# Mutating a minibinder against a thioesterase domain-containing protein

The target was a thioesterase domain-containing protein from Pseudomonadota.

Target sequence: MTQPEQTPGADLHYRALERLYTAAPVNHLFESALAIEERGRSRITFQVTEQTYHAAGAAHGTIYFKMLDDAAFYAANTLVTDRFLLTTSFNLHFTKPVRMGEVVAEGRWVSGKRRVFVAEARLVDAEGEEIGRGTGTFMRSHIPLAGLPGYSPEG

Starting binder: SFIDRVRRFIRRFRGVPYTKEALEELRKRYMKVMNEIDKVISRLDQLEAEGPEANKKKIAALEKEFEELNEVNGEIQELILKLQAQ

The two are predicted to dock like this:
């Protein structure tokens, strides 16, 4: 059966995580977008273009890693309202190439509530076909979420 | 208790208008609770390493405290975000 819901202000935390993601400098470069609708889950969208290609003309593996790691990371950070997490390991599989169009990463928290978290993600193309998946471990860091650009403005 | 003091603090700040001083007080308390959460996590790690079955009652009590600390810190975070939105 489902557990009672999490900490009060959960929706505010999810909106703050979305702003944190948008404000991160790397996401100005990639222009991917994060949405969080519930505890332990995330969704990230990105438009694959030729700028993402490796030498053989399909999206480079770094795109897969970024999408999958980000989705798993933010899914896990929905459980942690005070500290930024850090990815400590990530294992992924490339199951289908992609050349153009929207890709969506779907992140899911698997386990961990305090210090070490396990989370996973799958990456799907515009046709809904899975093109990659991954599992990572994430660790509670000493970096406060408060004060990071986008999460909450400095006081 | 520490949590009771935080709850009284939260009640003082409900509905207050934005001032730089109010935001600073909320942020300061948020950091104090965050440090207390770190301490509880460390105690849980230690008890589990020593023997989770032998320390079952202590672990359960601390897990409840961990959840309560996250609850009150979430309330402080909500107040901070609402003030900054004004």
């Amino acid at each position: 059966m489902t557990q009672p819901e999490q900490t009060p202000g959960a929706d505010l935390h999810y909106r703050a995580l979305e702003r944190l993601y948008t404000a991160a400098p790397v996401n100005h470069l990639f222009e991917s977008a994060l949405a969080i609708e519930e505890r332990g889950r995330s969704r990230i969208t990105f438009q694959v273009t030729e700028q993402t290609y490796h030498a053989a003309g399909a999206a480079h593996g770094t795109i897969y890693f970024k999408m999958l790691d980000d989705a798993a990371f933010y899914a896990a950070n929905t459980l942690v309202t005070d500290r930024f997490l850090l990815t400590t390991s990530f294992n992924l599989h490339f199951t289908k190439p992609v050349r153009m169009g929207e890709v969506v990463a779907e992140g899911r928290w698997v386990s961990g509530k305090r210090r070490v978290f396990v989370a996973e993600a799958r990456l799907v193309d515009a046709e809904g076909e899975e093109i990659g998946r991954g599992t990572g471990t994430f660790m509670r860091s000493h970096i406060p979420l408060a004060g990071l650009p986008g999460y909450s403005p400095e006081g | 208790s520490f949590i009771d003091r935080v709850r009284r603090f939260i009640r003082r700040f409900r509905g207050v208008p934005y001032t730089k001083e109010a935001l600073e007080e909320l942020r300061k308390r948020y950091m104090k609770v965050m440090n207390e959460i770190d301490k509880v996590i460390s105690r849980l790690d230690q008890l589990e390493a020593e023997g989770p079955e032998a320390n079952k009652k202590k672990i359960a009590a601390l897990e409840k405290e961990f959840e309560e600390l996250n609850e009150v810190n979430g309330e402080i975070q909500e107040l901070i975000l609402k003030l900054q939105a004004q």

All structures and binding effects here were computed rather than measured, and may be mistaken.

## Round 1: I to N at position 41, E to Y at position 48

In binder helix 2, I41 lay against target R114, R115 and R140, while E48 formed a salt bridge with R114. Predicted binding under these mutations was severely impaired. No reliable pose emerged; lost nonpolar contact, lost charge or both could have been responsible.

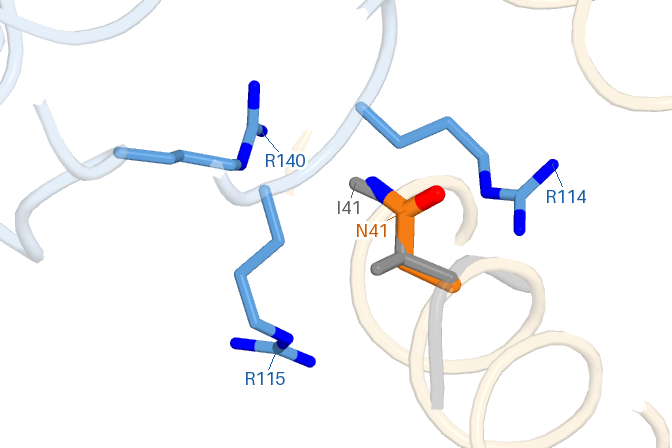
I to N at position 41, overlaid on the earlier pose, with the old side chain gray, the new orange, and target R114, R115 and R140 blue. These views use one predicted model apiece and draw its polar contacts as dashes; only those that persist from model to model count as bonds in the text.

## Round 2: D to E at position 45

Binder D45 paired with target R115. Against the current lead, still the starting design, modelled binding was far weaker. The variant could not be placed confidently, leaving it unclear why a slightly longer acid cost so much.

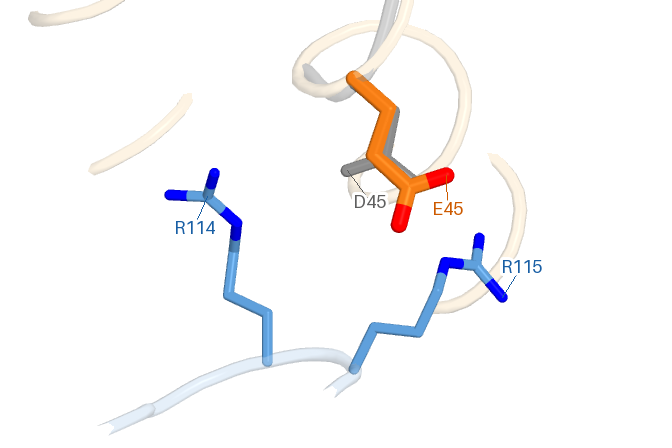
D to E at position 45, overlaid on the earlier pose beside target R114 and R115.

## Round 3: L to I at position 81

In binder helix 3, L81 touched target L12 and S152. With isoleucine in place, the binder was predicted to match the lead, which stayed. I81 met target L12 and P153, suggesting that either hydrophobic shape fitted.

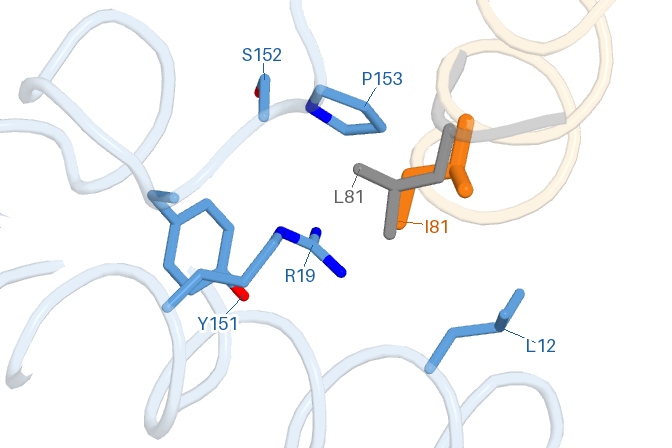
L to I at position 81, with target L12, R19, Y151, S152 and P153.

## Round 4: Q to N at position 77

Binder Q77 hydrogen-bonded to the target's T81 backbone and to Y151, which it also leaned against. Predicted affinity rose sharply, making this the current lead. N77 kept the Y151 bond, and binder L81 gained contact with target A16. The shorter amide may have let helix 3 settle closer.

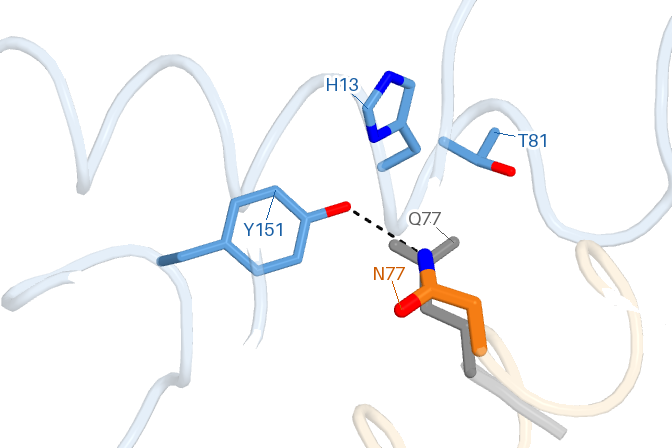
Q to N at position 77, with target H13, T81 and Y151.

## Round 5: N to V at position 73

Binder N73 only grazed target D82. Computed binding improved, and the mutation was carried forward. V73 brushed target T81 and D82, too lightly to explain the gain.

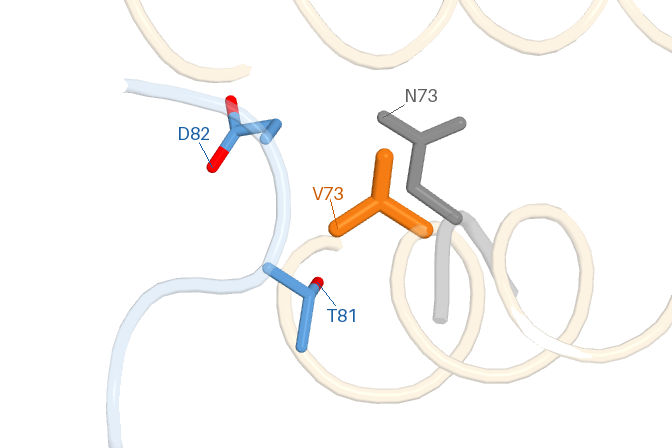
N to V at position 73, with target T81 and D82.

## Round 6: I to E at position 41

Binder I41 sat among target R114, R115 and R140. Compared with the lead, predicted binding was far weaker. E41 formed a salt bridge with R140 but lost the other arginines. Arginine has a nonpolar stem, and covering those stems probably mattered more than adding an opposite charge.

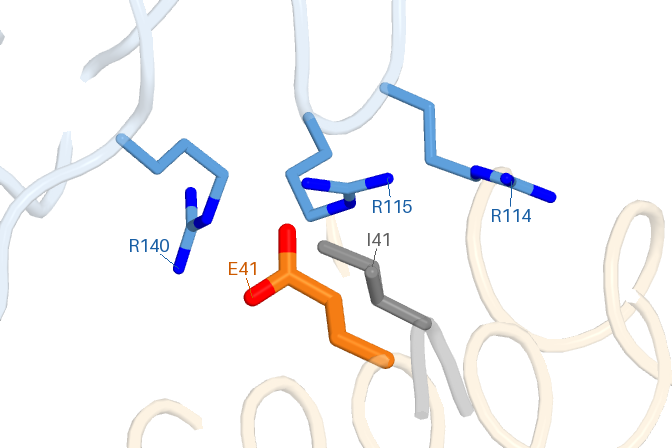
I to E at position 41, with target R114, R115 and R140.

## Round 7: D to H at position 38, E to D at position 63

Binder D38 formed salt bridges with target R83 and R140, as E63 did with target R114. With both mutations, the binder was expected to fall far short of the lead. No dependable pose resulted. Replacing an acid with largely neutral histidine was a plausible cause, though neither change was tested alone.

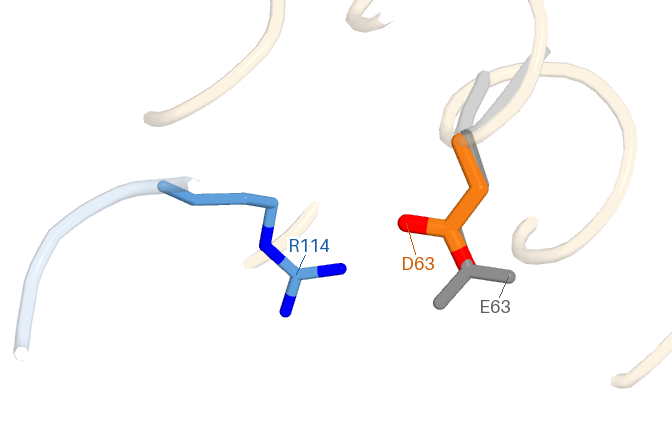
E to D at position 63, overlaid on the earlier pose beside target R114.

## Round 8: M to S at position 34, E to D at position 67

Binder M34 rested against target D82, R83 and P144, while E67 scarcely reached target K113. Modelled affinity rose, and both mutations entered the lead.

S34 hydrogen-bonded to target D82 and R83, and D67 formed a salt bridge with K113. Nearby, binder Y30 gained a hydrogen bond to the D82 backbone, binder N35 bonded to R83, and binder M31 met P144. The smaller serine may have let its neighbours approach, but either mutation could have supplied the benefit.

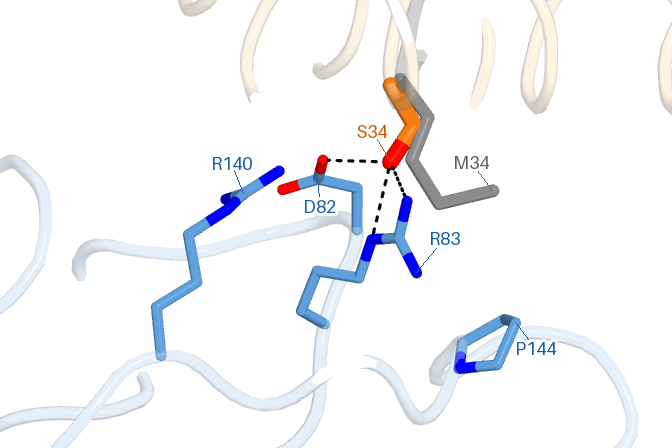
M to S at position 34, with target D82, R83, R140 and P144.

## Round 9: L to I at position 44, E to T at position 78

Binder L44 touched target R114, and E78 hydrogen-bonded to the target's G9 backbone. Predicted binding was preserved, and the lead stood. I44 retained its contact, while T78 only skimmed target P8, G9 and L12, suggesting that the backbone bond was dispensable.

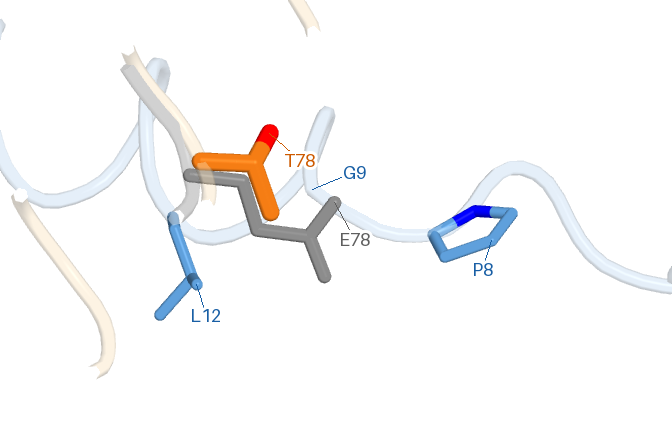
E to T at position 78, with target P8, G9 and L12.

## Round 10: F to H at position 66

Binder F66 lay against target K113 and R114. Computed binding was equivalent to the lead's, so phenylalanine stayed. H66 kept only R114, and binder I41 lost target R140. A smaller, more polar ring apparently sufficed.

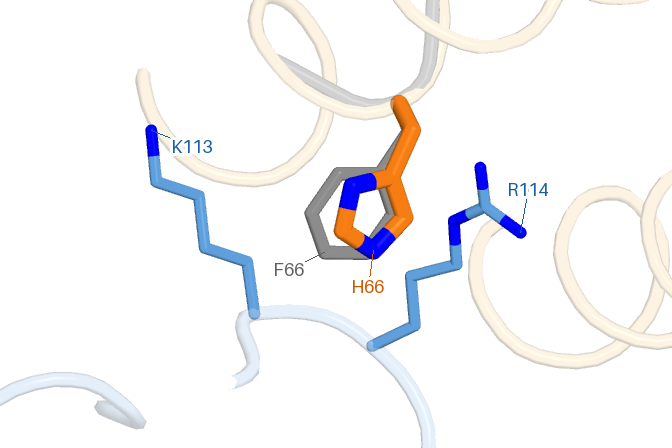
F to H at position 66, with target K113 and R114.

## Round 11: L to I at position 44, V to L at position 72

Binder L44 contacted target R114, whereas V72 had no consistent partner on the target. The variant was predicted to match the lead and was not adopted. I44 again met R114 and L72 made no lasting contact, which probably explained the tie.

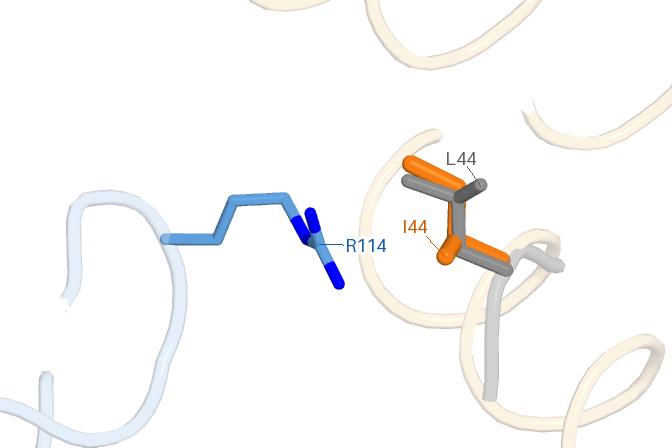
L to I at position 44, with target R114.

## Round 12: S to N at position 42, E to D at position 63

Binder S42 grazed target R115, and E63 paired with target R114. Expected affinity held steady, leaving the lead unchanged. N42 hydrogen-bonded to R115, and D63 bridged target K113 and R114. Such polar contacts may only repay the cost of displacing water. The tolerance of D63 also pointed toward H38 as the problem in round 7, although the background differed.

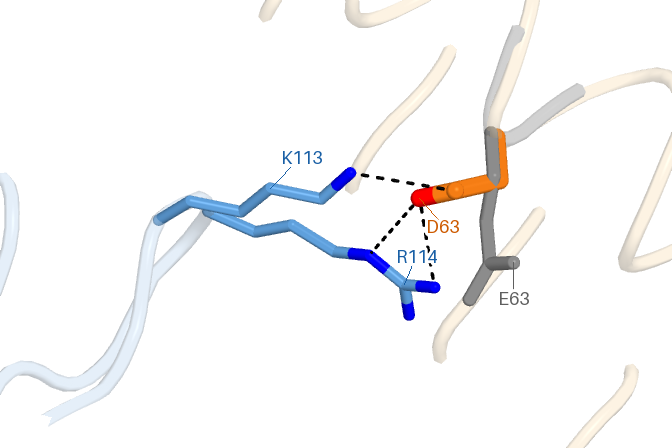
E to D at position 63, with target K113 and R114.

## Round 13: I to W at position 41

Binder I41 still nestled among target R114, R115 and R140. Predicted binding was greatly impaired. W41 touched only R115. Binder L44 and E48 lost R114, although binder E63 and D67 made new contacts with it, and binder Y30 lost its bond to the target's D82 backbone. The bulky ring probably disrupted the surrounding fit.

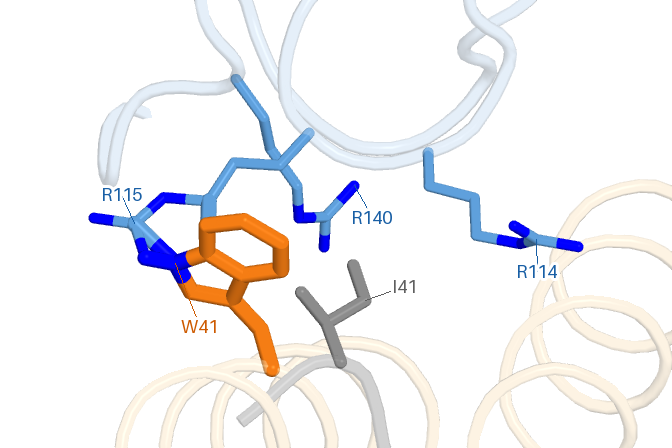
I to W at position 41, with target R114, R115 and R140.

## Round 14: E to R at position 48, E to D at position 78

Binder E48 paired with target R114, and E78 bonded to the target's G9 backbone. Relative to the lead, modelled binding was far weaker. The pose changed: R48 hydrogen-bonded to target H142 but lay near the target's positive R83, while D78 had no stable contact. Charge reversal was the likelier cause, though it was not isolated.

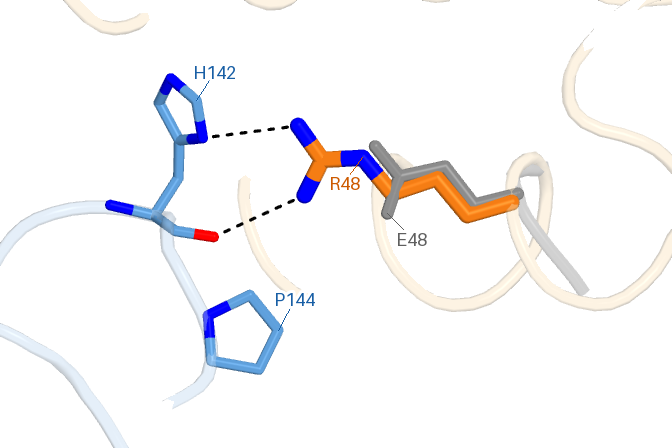
E to R at position 48, with the old binder overlaid on the new pose beside target H142 and P144.

## Round 15: D to E at position 45

Binder D45 still paired with target R115. With glutamate in place, the binder was predicted to equal the lead, which was retained. E45 kept the salt bridge and also rested against R115. The same mutation had been very costly in round 2, so the intervening changes may have made the interface more forgiving.

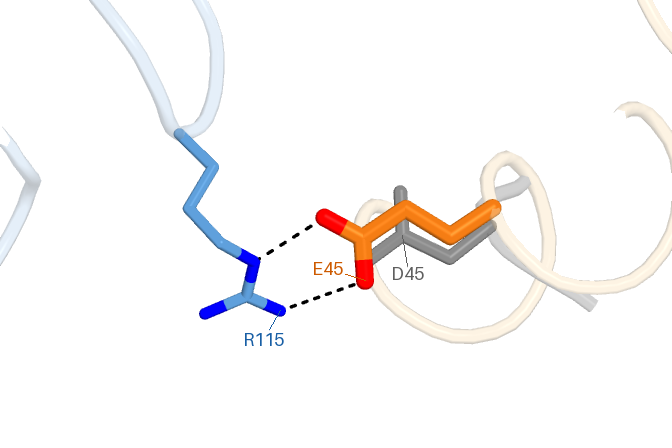
D to E at position 45, with target R115.

## Round 16: F to H at position 66, K to Q at position 82

Binder F66 touched target K113 and R114, and K82 touched target L12. Computed affinity held steady, and neither mutation was kept. H66 retained R114 and Q82 retained L12. Binder I41 lost target R140 and binder D67 lost its K113 salt bridge, suggesting that neither contact was essential here.

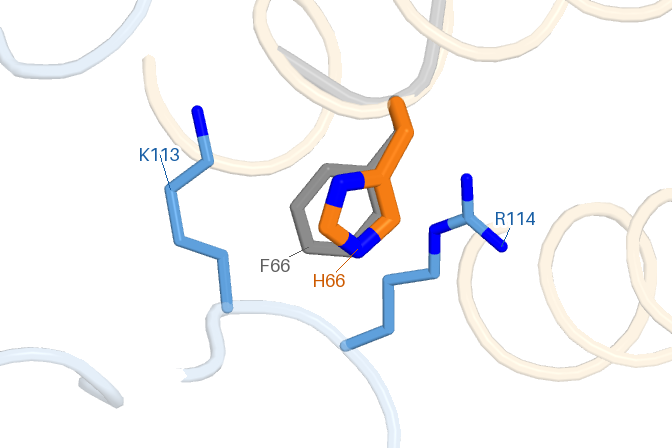
F to H at position 66, with target K113 and R114.

## The final design

The best design came from round 8 and was predicted to bind far better than the start, with a confidently modelled interface. It carried M to S at position 34, E to D at position 67, N to V at position 73 and Q to N at position 77.

Final sequence: SFIDRVRRFIRRFRGVPYTKEALEELRKRYMKVSNEIDKVISRLDQLEAEGPEANKKKIAALEKEFDELNEVVGEINELILKLQAQ

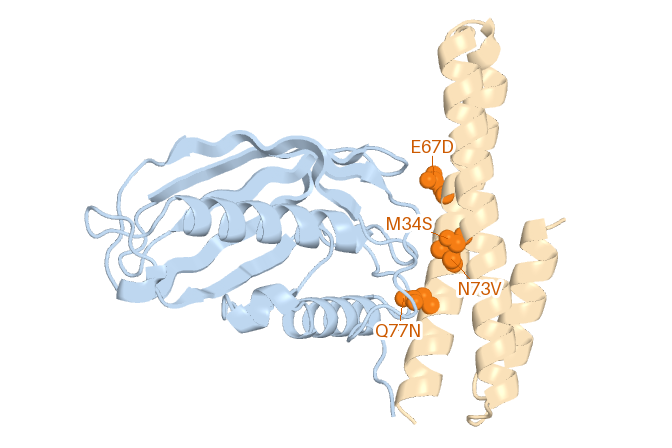
The final complex, with the target pale blue, the binder pale orange and the mutated side chains as orange spheres.

## What this target wants from a binder

The predictions favored acids around a compact hydrophobic centre. Binder D38, D45, E48, E63 and D67 met the positive patch formed by target R83, K113, R114, R115 and R140. Among them, binder position 41 did best with isoleucine, while 44 accepted leucine or isoleucine and 66 accepted phenylalanine or histidine.

Elsewhere, the models favored a short amide at binder position 77 facing target Y151, valine at 73, and an aliphatic side chain at 81 against target L12. Binder Y30, S34 and N35 supplied hydrogen bonds to the target's T81–R83 loop, although the small serine was only introduced together with D67.

The predictions argued against charge or great bulk at position 41 and, less directly, against giving up the acids at 38 and 48. Extra polar contacts did not guarantee a gain, and lengthening the acid at 45 was tolerated only in the improved design.